# Mutational analysis of a nanobody designed against a DUF4265 domain-containing protein

## Sequences and binding site

Target, a DUF4265 domain-containing protein from Bacteroidota (possibly a single domain of it): MEKQEVKIWVYDKREKSTTTFYVEQLSENKFRMTDNDLFNCRLTKGTEFETRINNDGHHEIIKIIKESDFITRRFFLSPQYKESDYRVLGDELMNRGGFWQVDFGGIATVNIPKNFEFDVDQVMKELDLNLTEIID

Starting nanobody (VHH): EVQLVESGGGLVQPGGSLTLSCAASGFTFSSSIMAWYRQAPGKKRELVAGIKSNGNAHYMDSVKGRFTISRDNAKNSVYLQMNSLRAEDTAVYYCAALVRTIDPPSAAYWGQGTLVTVSS

Co-folded model of the target and the binder:
Amino acid sequence: MEKQEVKIWVYDKREKSTTTFYVEQLSENKFRMTDNDLFNCRLTKGTEFETRINNDGHHEIIKIIKESDFITRRFFLSPQYKESDYRVLGDELMNRGGFWQVDFGGIATVNIPKNFEFDVDQVMKELDLNLTEIID
Amino acid sequence: EVQLVESGGGLVQPGGSLTLSCAASGFTFSSSIMAWYRQAPGKKRELVAGIKSNGNAHYMDSVKGRFTISRDNAKNSVYLQMNSLRAEDTAVYYCAALVRTIDPPSAAYWGQGTLVTVSS
């Protein structure tokens, strides 16, 4: 069966806010992240979570049911590098089954499949990219 | 309406210190990701430091140990303490916010900038 990306309205009780997520639906109340959330660092590509529907008809995340199958790292990108420099890194990741996401004008999230060796540090060095890693 | 207002820029000698402030309004500050960016003449704007809602801070390598970002959720304000200033720190400094929104799920907002000049 083809799985499709769906839009869901998610209420975050801690932040008392509602937002939309674009996620892969696994079942009525179970979903898989298709990208990375900057606000909740546990919600990375491939993470699966379960929800309940609240009184307003919105989803609330009640637990993480499966951790991501990706190794996830985050970096500051520097605007002194050209977009083309970052694009080479991103294309290399995507070609090898990884994922690359840039947010907030300079925060990159890299998802590397756990069953695949990819030395992102060496690739950055070869591209002359001196990036600072963000460690949560 | 979202507003970010920077202050505290000025002329300072190499090795000196400045504190930048950013007053925020028009969004839920306590859940936002706040950052300082800078743009030197002839260069593109670069991320200097960021701070998450929980206070976890991150810095570009060239400012680690010299700059400290902080936030005061009660005052809806973010600060950048800049110590041991160097000529290469000369730039317009911008306050920025990444705010959770409904759809699209987030939006970025920018302040007007405050000029920092490090010169002897």

All structures and outcomes described here were computed, and none was measured experimentally.

In the starting model, the site spanned both strands and loops of the target. The binder's CDR3 made backbone hydrogen bonds to the target strand carrying Thr19 and Thr20, and joined CDR1 in covering a hydrophobic loop patch formed by target Leu38, Phe39 and Phe104. CDR2 and the adjoining framework faced target Phe76, Pro79, Ile134 and Asp136.

## Step 1: A97Y and L98D

With A97Y and L98D, predicted binding suffered greatly relative to the starting design. In CDR3, Ala97 had only grazed target Phe104, whereas Leu98 had rested against target Leu38, Phe39 and Phe104. The variant could not be placed reliably on the target. Burying a carboxylate among hydrophobic residues was one plausible cost, although the tyrosine's bulk may also have contributed. Neither mutation was kept.

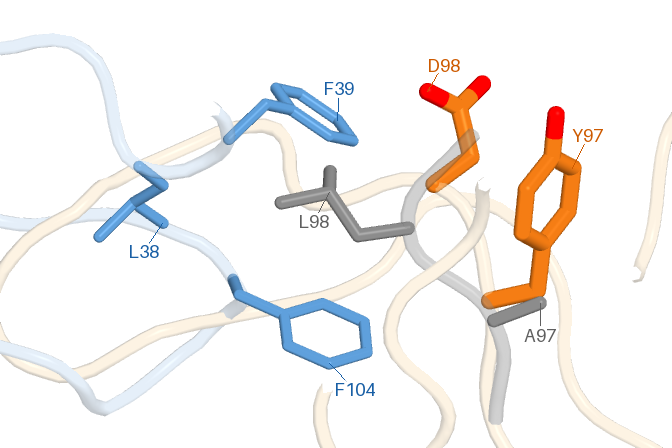
L98D and A97Y overlaid on the earlier pose, with old side chains in gray, new ones in orange and target Leu38, Phe39 and Phe104 in blue. Throughout, dashed lines are the polar contacts of just the one model drawn; a bond that most other predictions lack is treated as absent in the text.

## Step 2: V99H, I102M and S106V

The form carrying V99H, I102M and S106V was predicted to grip the target far less tightly than the starting design, and was discarded. Among these CDR3 residues, Val99 had brushed target Phe39, Ser106 had lain against it, and Ile102 had hydrogen-bonded through its backbone to target Thr19 and Thr20. No dependable bound structure emerged, and the loss could not be assigned to any one mutation.

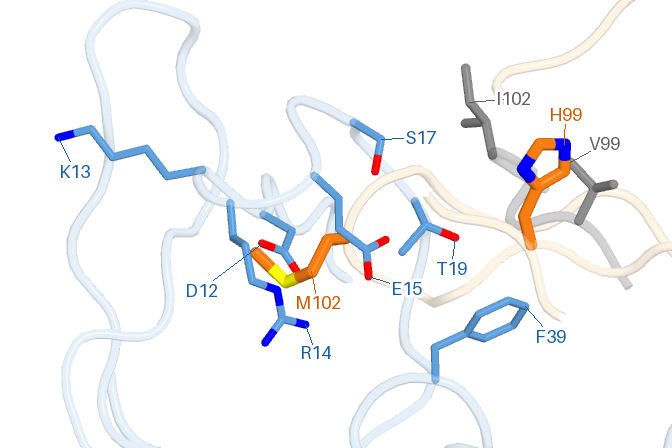
I102M and V99H overlaid on the earlier pose, near target Glu15, Ser17, Thr19 and Phe39.

## Step 3: V99G

V99G made the nanobody a much looser binder in the prediction, so the starting design stood. The marginal contact between Val99 and target Phe39 hardly explained this, and the variant had no well-defined binding mode. Because a β-branched valine restricts the backbone while glycine frees it, Val99 may have helped hold CDR3 in shape.

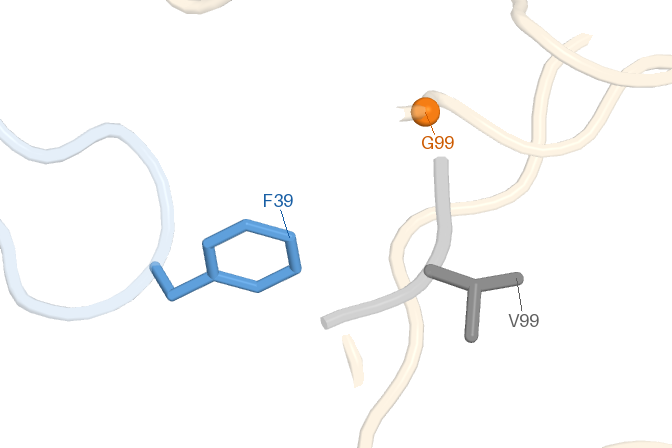
V99G overlaid on the earlier pose, beside target Phe39.

## Step 4: S106L

For the S106L variant, computed binding deteriorated relative to the starting design. Ser106 in CDR3 had contacted target Phe39, and leucine additionally reached target Leu38, Asp103 and Phe104. However, binder Leu98 lost its packing against target Phe39, and binder Ile102 lost its backbone hydrogen bond to target Thr19. The larger side chain seemed to gain contacts at its neighbours' expense, and was not retained.

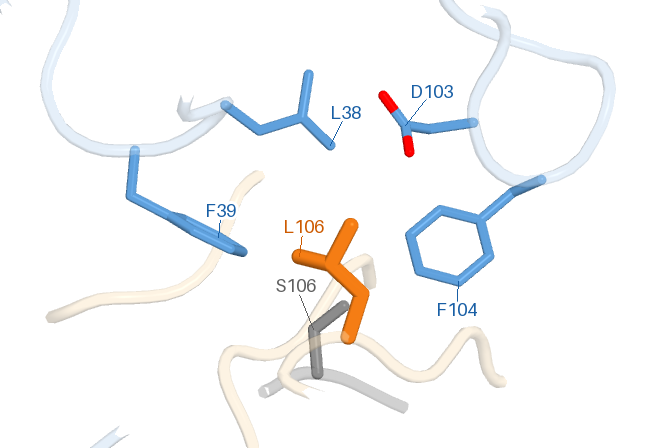
S106L with target Leu38, Phe39, Asp103 and Phe104.

## Step 5: R100Y and P105L

In the case of R100Y with P105L, modelled binding suffered severely, leaving the starting design in place. Arg100 in CDR3 had lain against target Thr19 and Phe39 and formed a salt bridge with target Asp37, while Pro105 had only skimmed target Thr19 and Thr20. The variant's position on the target was uncertain. Losing the charge, the proline's rigidity or both could have been responsible.

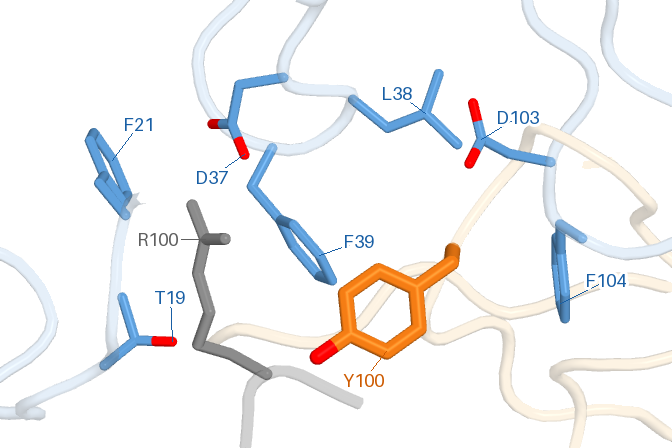
R100Y overlaid on the earlier pose, near target Thr19, Phe21, Asp37 and Phe39.

## Step 6: A97G, L98I and D103N

The A97G, L98I and D103N form was predicted to hold the target far less tightly than the starting design, and was dropped. Ala97 and Leu98 had faced the hydrophobic loop patch, and binder Asp103 had contacted target Thr20 and paired with target Lys7. The mutations together added flexibility to CDR3, altered side-chain branching and removed a charge. No trustworthy complex was obtained, and their effects could not be separated.

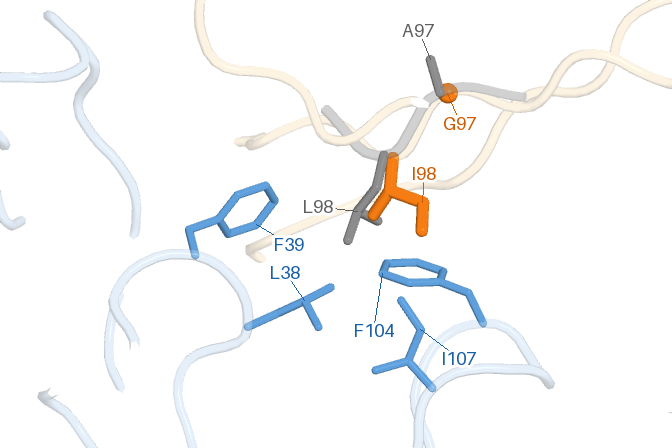
L98I and A97G with target Leu38, Phe39, Phe104 and Ile107.

## Step 7: H58S and S106G

H58S and S106G made the nanobody a far tighter predicted binder than the starting design, and the variant became the best design so far. His58 in CDR2 had packed against target Phe76 and Ile134. Serine kept the Phe76 contact and hydrogen-bonded to the backbone of target Glu133 and Ile135, suggesting that a short hydroxyl side chain suited this loop. In CDR3, Gly106 gave up the contact with target Phe39 and only lightly touched target Phe104.

Elsewhere, binder Tyr37 and Asn56 gained hydrogen bonds to the backbone of target Leu77 and Asp136, respectively, and binder Leu98 reached target Ile107. Smaller side chains may have let the nanobody settle differently, but neither mutation was tested alone.

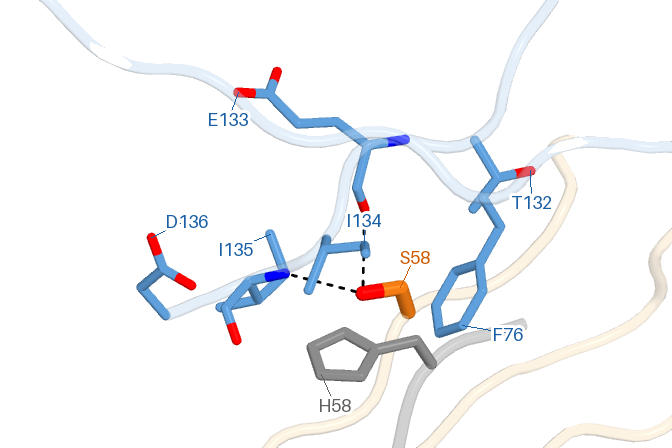
H58S with target Phe76 and the segment from Thr132 to Asp136.

## Step 8: A35Y and V99M

For the A35Y and V99M variant, predicted binding fell far below that of the best design so far, and both mutations were rejected. Ala35 in CDR1 and Val99 in CDR3 had made only glancing contact with target Phe76 and Phe39, respectively. The new complex could not be modelled with confidence. Tyrosine may have crowded the interface, or replacing the valine may have unsettled CDR3, as suspected for V99G.

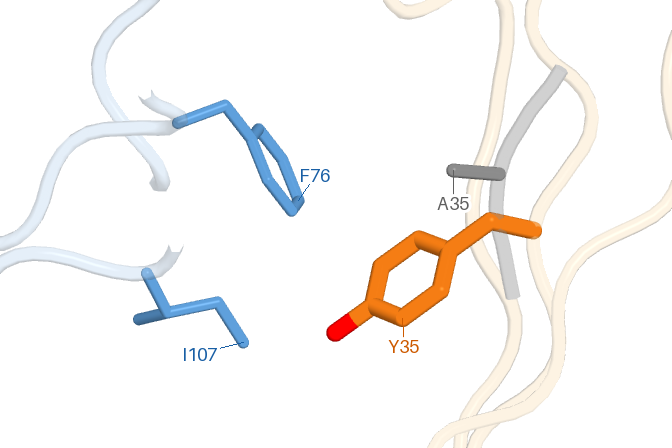
A35Y with target Phe76 and Ile107.

## Step 9: A35V and I102N

With A35V and I102N, computed binding was essentially unaffected, and the best design so far stayed unchanged. Val35 packed against target Phe76, which alanine had scarcely reached. Asn102 preserved the backbone pairing with target Thr20, lost the bond to target Thr19 and gained one to the backbone of target Thr18. Both it and binder Asp103 also met target Trp9. Position 102 may have tolerated the change because it engaged the target mainly through its backbone.

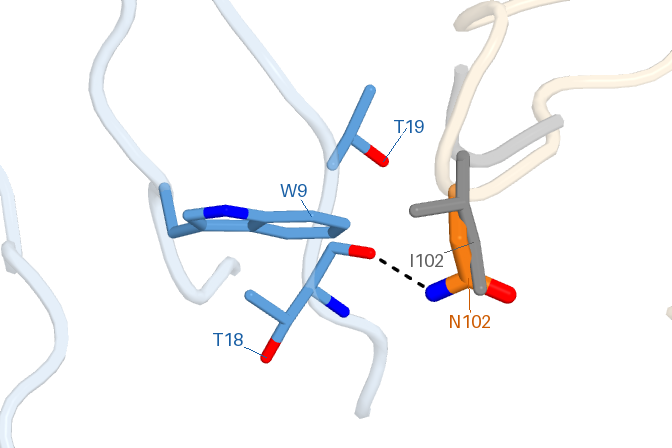
I102N with target Trp9, Thr18 and Thr19.

## Step 10: L98Y

The L98Y form was predicted to grip the target more tightly than the best design so far, and was carried forward. Like the leucine before it, Tyr98 in CDR3 lay against target Phe104 and Ile107. Binder Asp61 gained a hydrogen bond to target Asn130, while binder Tyr37 lost its bond to target Leu77. Binder Asp103 exchanged packing on target Thr20 for a hydrogen bond and lost its salt bridge to target Lys7. These mixed changes did not clearly explain the gain, though a broad aromatic ring may have covered the hydrophobic surface better.

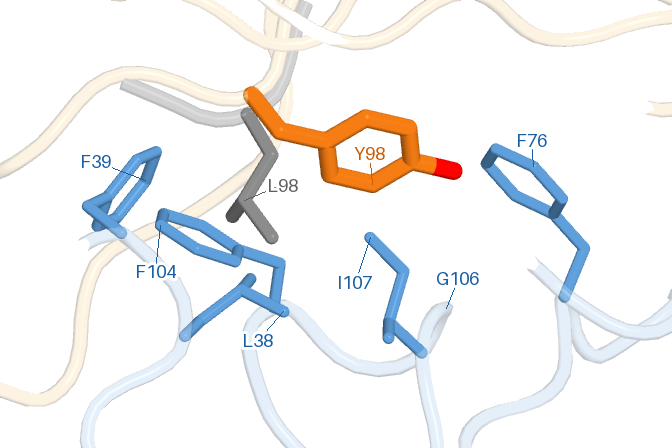
L98Y with target Leu38, Phe39, Phe76, Phe104 and Ile107.

## Step 11: G50V

Relative to the best design so far, G50V was expected to make a far looser binder, and it was not kept. Gly50 in CDR2 had just touched target Phe76, yet valine formed no persistent target contact. Binder Ile33, Tyr37 and Lys44 lost their packing against target Phe76, Pro79 and Gln80, respectively, and binder Lys52 came near the like charge of target Arg74. Although binder Asp103 regained its salt bridge, the added side chain appeared to dislodge the surrounding surface.

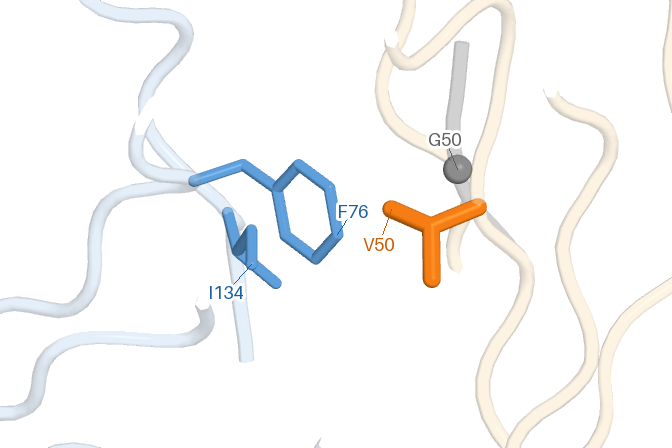
G50V with target Phe76 and Ile134.

## Step 12: K52I, Y59T and R100K

For the K52I, Y59T and R100K variant, predicted binding improved on the best design so far, and all three mutations were retained. In CDR2, Ile52 kept lysine's contact with target Ile134 but gave up the salt bridge to target Asp136, while position 59 remained at the fringe of target Thr132. In CDR3, Lys100 kept arginine's salt bridge to target Glu15 and its packing against target Thr19 and Phe39, but no longer paired with target Asp37.

Binder Leu47 and Ser58 picked up packing against target Ser78 and Phe76, respectively, and binder Asn56 bonded to the backbone of target Ile135. Binder Asp103 lost its hydrogen bond to target Thr20. A closer fit around CDR2 may have outweighed the lost salt bridges, but the individual contributions remained unresolved.

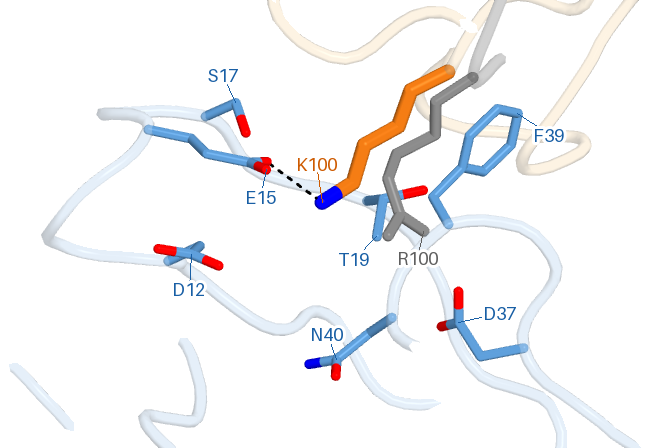
R100K with target Glu15, Thr19, Asp37 and Phe39.

## Step 13: G50K

As for G50K, modelled binding suffered heavily compared with the best design so far, and the mutation was discarded. Whereas glycine had sat at the edge of target Phe76, the lysine variant yielded no reliable bound arrangement. Together with G50V, this suggested that position 50 had little room for a side chain, whether hydrophobic or charged.

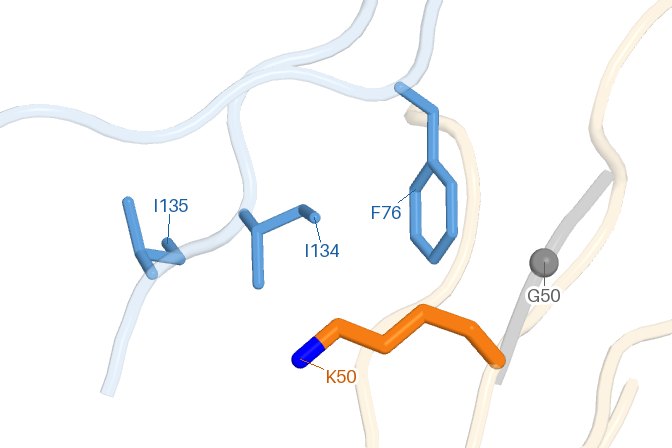
G50K overlaid on the earlier pose, near target Phe76, Ile134 and Ile135.

## Step 14: S58I and Y98L

The S58I and Y98L form was computed to grip the target far less tightly than the best design so far, and was set aside. Ile58 contacted target Phe76 and Thr132 but, lacking a hydroxyl, lost serine's hydrogen bond to the backbone of target Glu133. Leu98 stayed against target Phe104 and Ile107, exchanging target Gly106 for Leu38. Hydrogen bonds from binder Arg45, Asn56 and Asp103 to target Gln80, Asp136 and Tyr22, respectively, also disappeared. Step 10 implied that removing the tyrosine explained part of the loss, but the share due to S58I was not isolated.

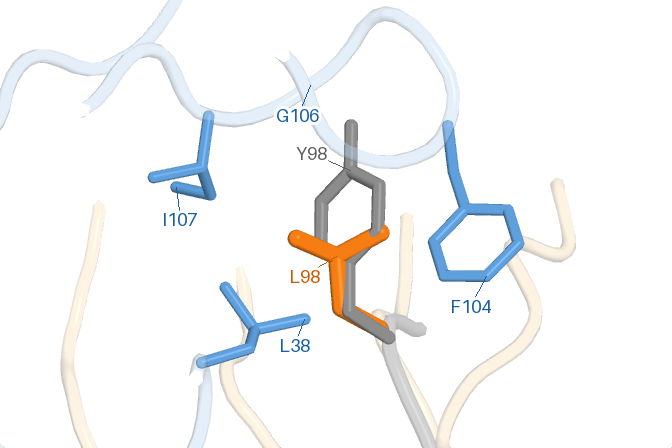
Y98L with target Leu38, Phe104, Gly106 and Ile107.

## Step 15: I33V

I33V made the nanobody a looser predicted binder than the best design so far, and was not adopted. Ile33 in CDR1 had spanned target Leu38, Phe39, Phe76 and Ile107, whereas valine reached only Leu38 and Phe76. The extra carbon of isoleucine apparently supplied the length needed to bridge this hydrophobic surface.

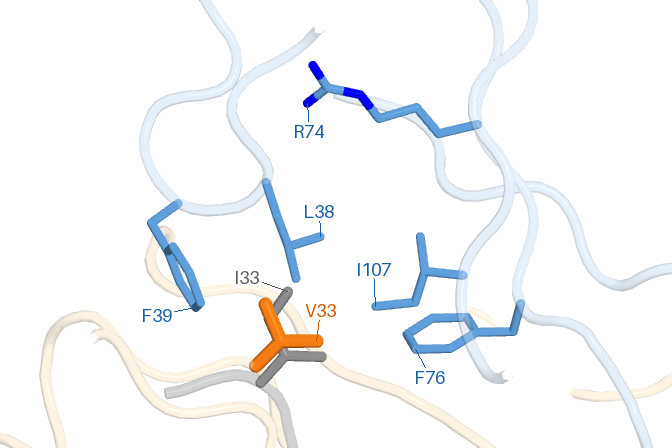
I33V with target Leu38, Phe39, Arg74, Phe76 and Ile107.

## The final design and the target's preferences

The best design overall came from step 12. It carried K52I, H58S, Y59T, L98Y, R100K and S106G, and was predicted to bind far better than the starting nanobody, with a confidently modelled interface.

Final sequence: EVQLVESGGGLVQPGGSLTLSCAASGFTFSSSIMAWYRQAPGKKRELVAGIISNGNASTMDSVKGRFTISRDNAKNSVYLQMNSLRAEDTAVYYCAAYVKTIDPPGAAYWGQGTLVTVSS

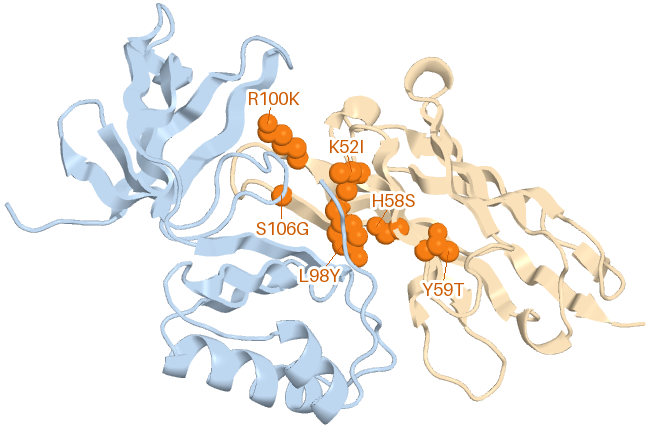
The final complex, with the target in pale blue, the binder in pale orange and side chains that differ from the start as orange spheres.

The predictions favored a binder that covered the target's hydrophobic surface (Leu38, Phe39, Phe76, Phe104 and Ile107), with isoleucine preferred to valine at binder position 33 and tyrosine to leucine at 98. Framework residues extended this surface, with Leu47 against target Phe76 and Arg45 pairing with the backbone of target Gln80.

Polar contacts flanked this core. In CDR2, the short side chains of Asn54, Asn56 and Ser58 bonded to the backbone of the target's C-terminal loop, while hydrophobic Ile52 met target Ile134. In CDR3, the backbone of positions 101 and 102 engaged target Thr19 and Thr20, a positive residue at 100 met target Glu15, and a negative one at 103 met target Lys7. Support for Ile52, Ser58, Thr59, Lys100 and Gly106 in the binder came only from combined mutations.

The predictions also favored keeping glycine at binder position 50, valine at 99 and a small residue at 106. They argued against adding bulk at 50 or 106, shortening Ile33 or placing glycine at 99 and, more tentatively, against a charge at 98 or a large ring at 35 or 97.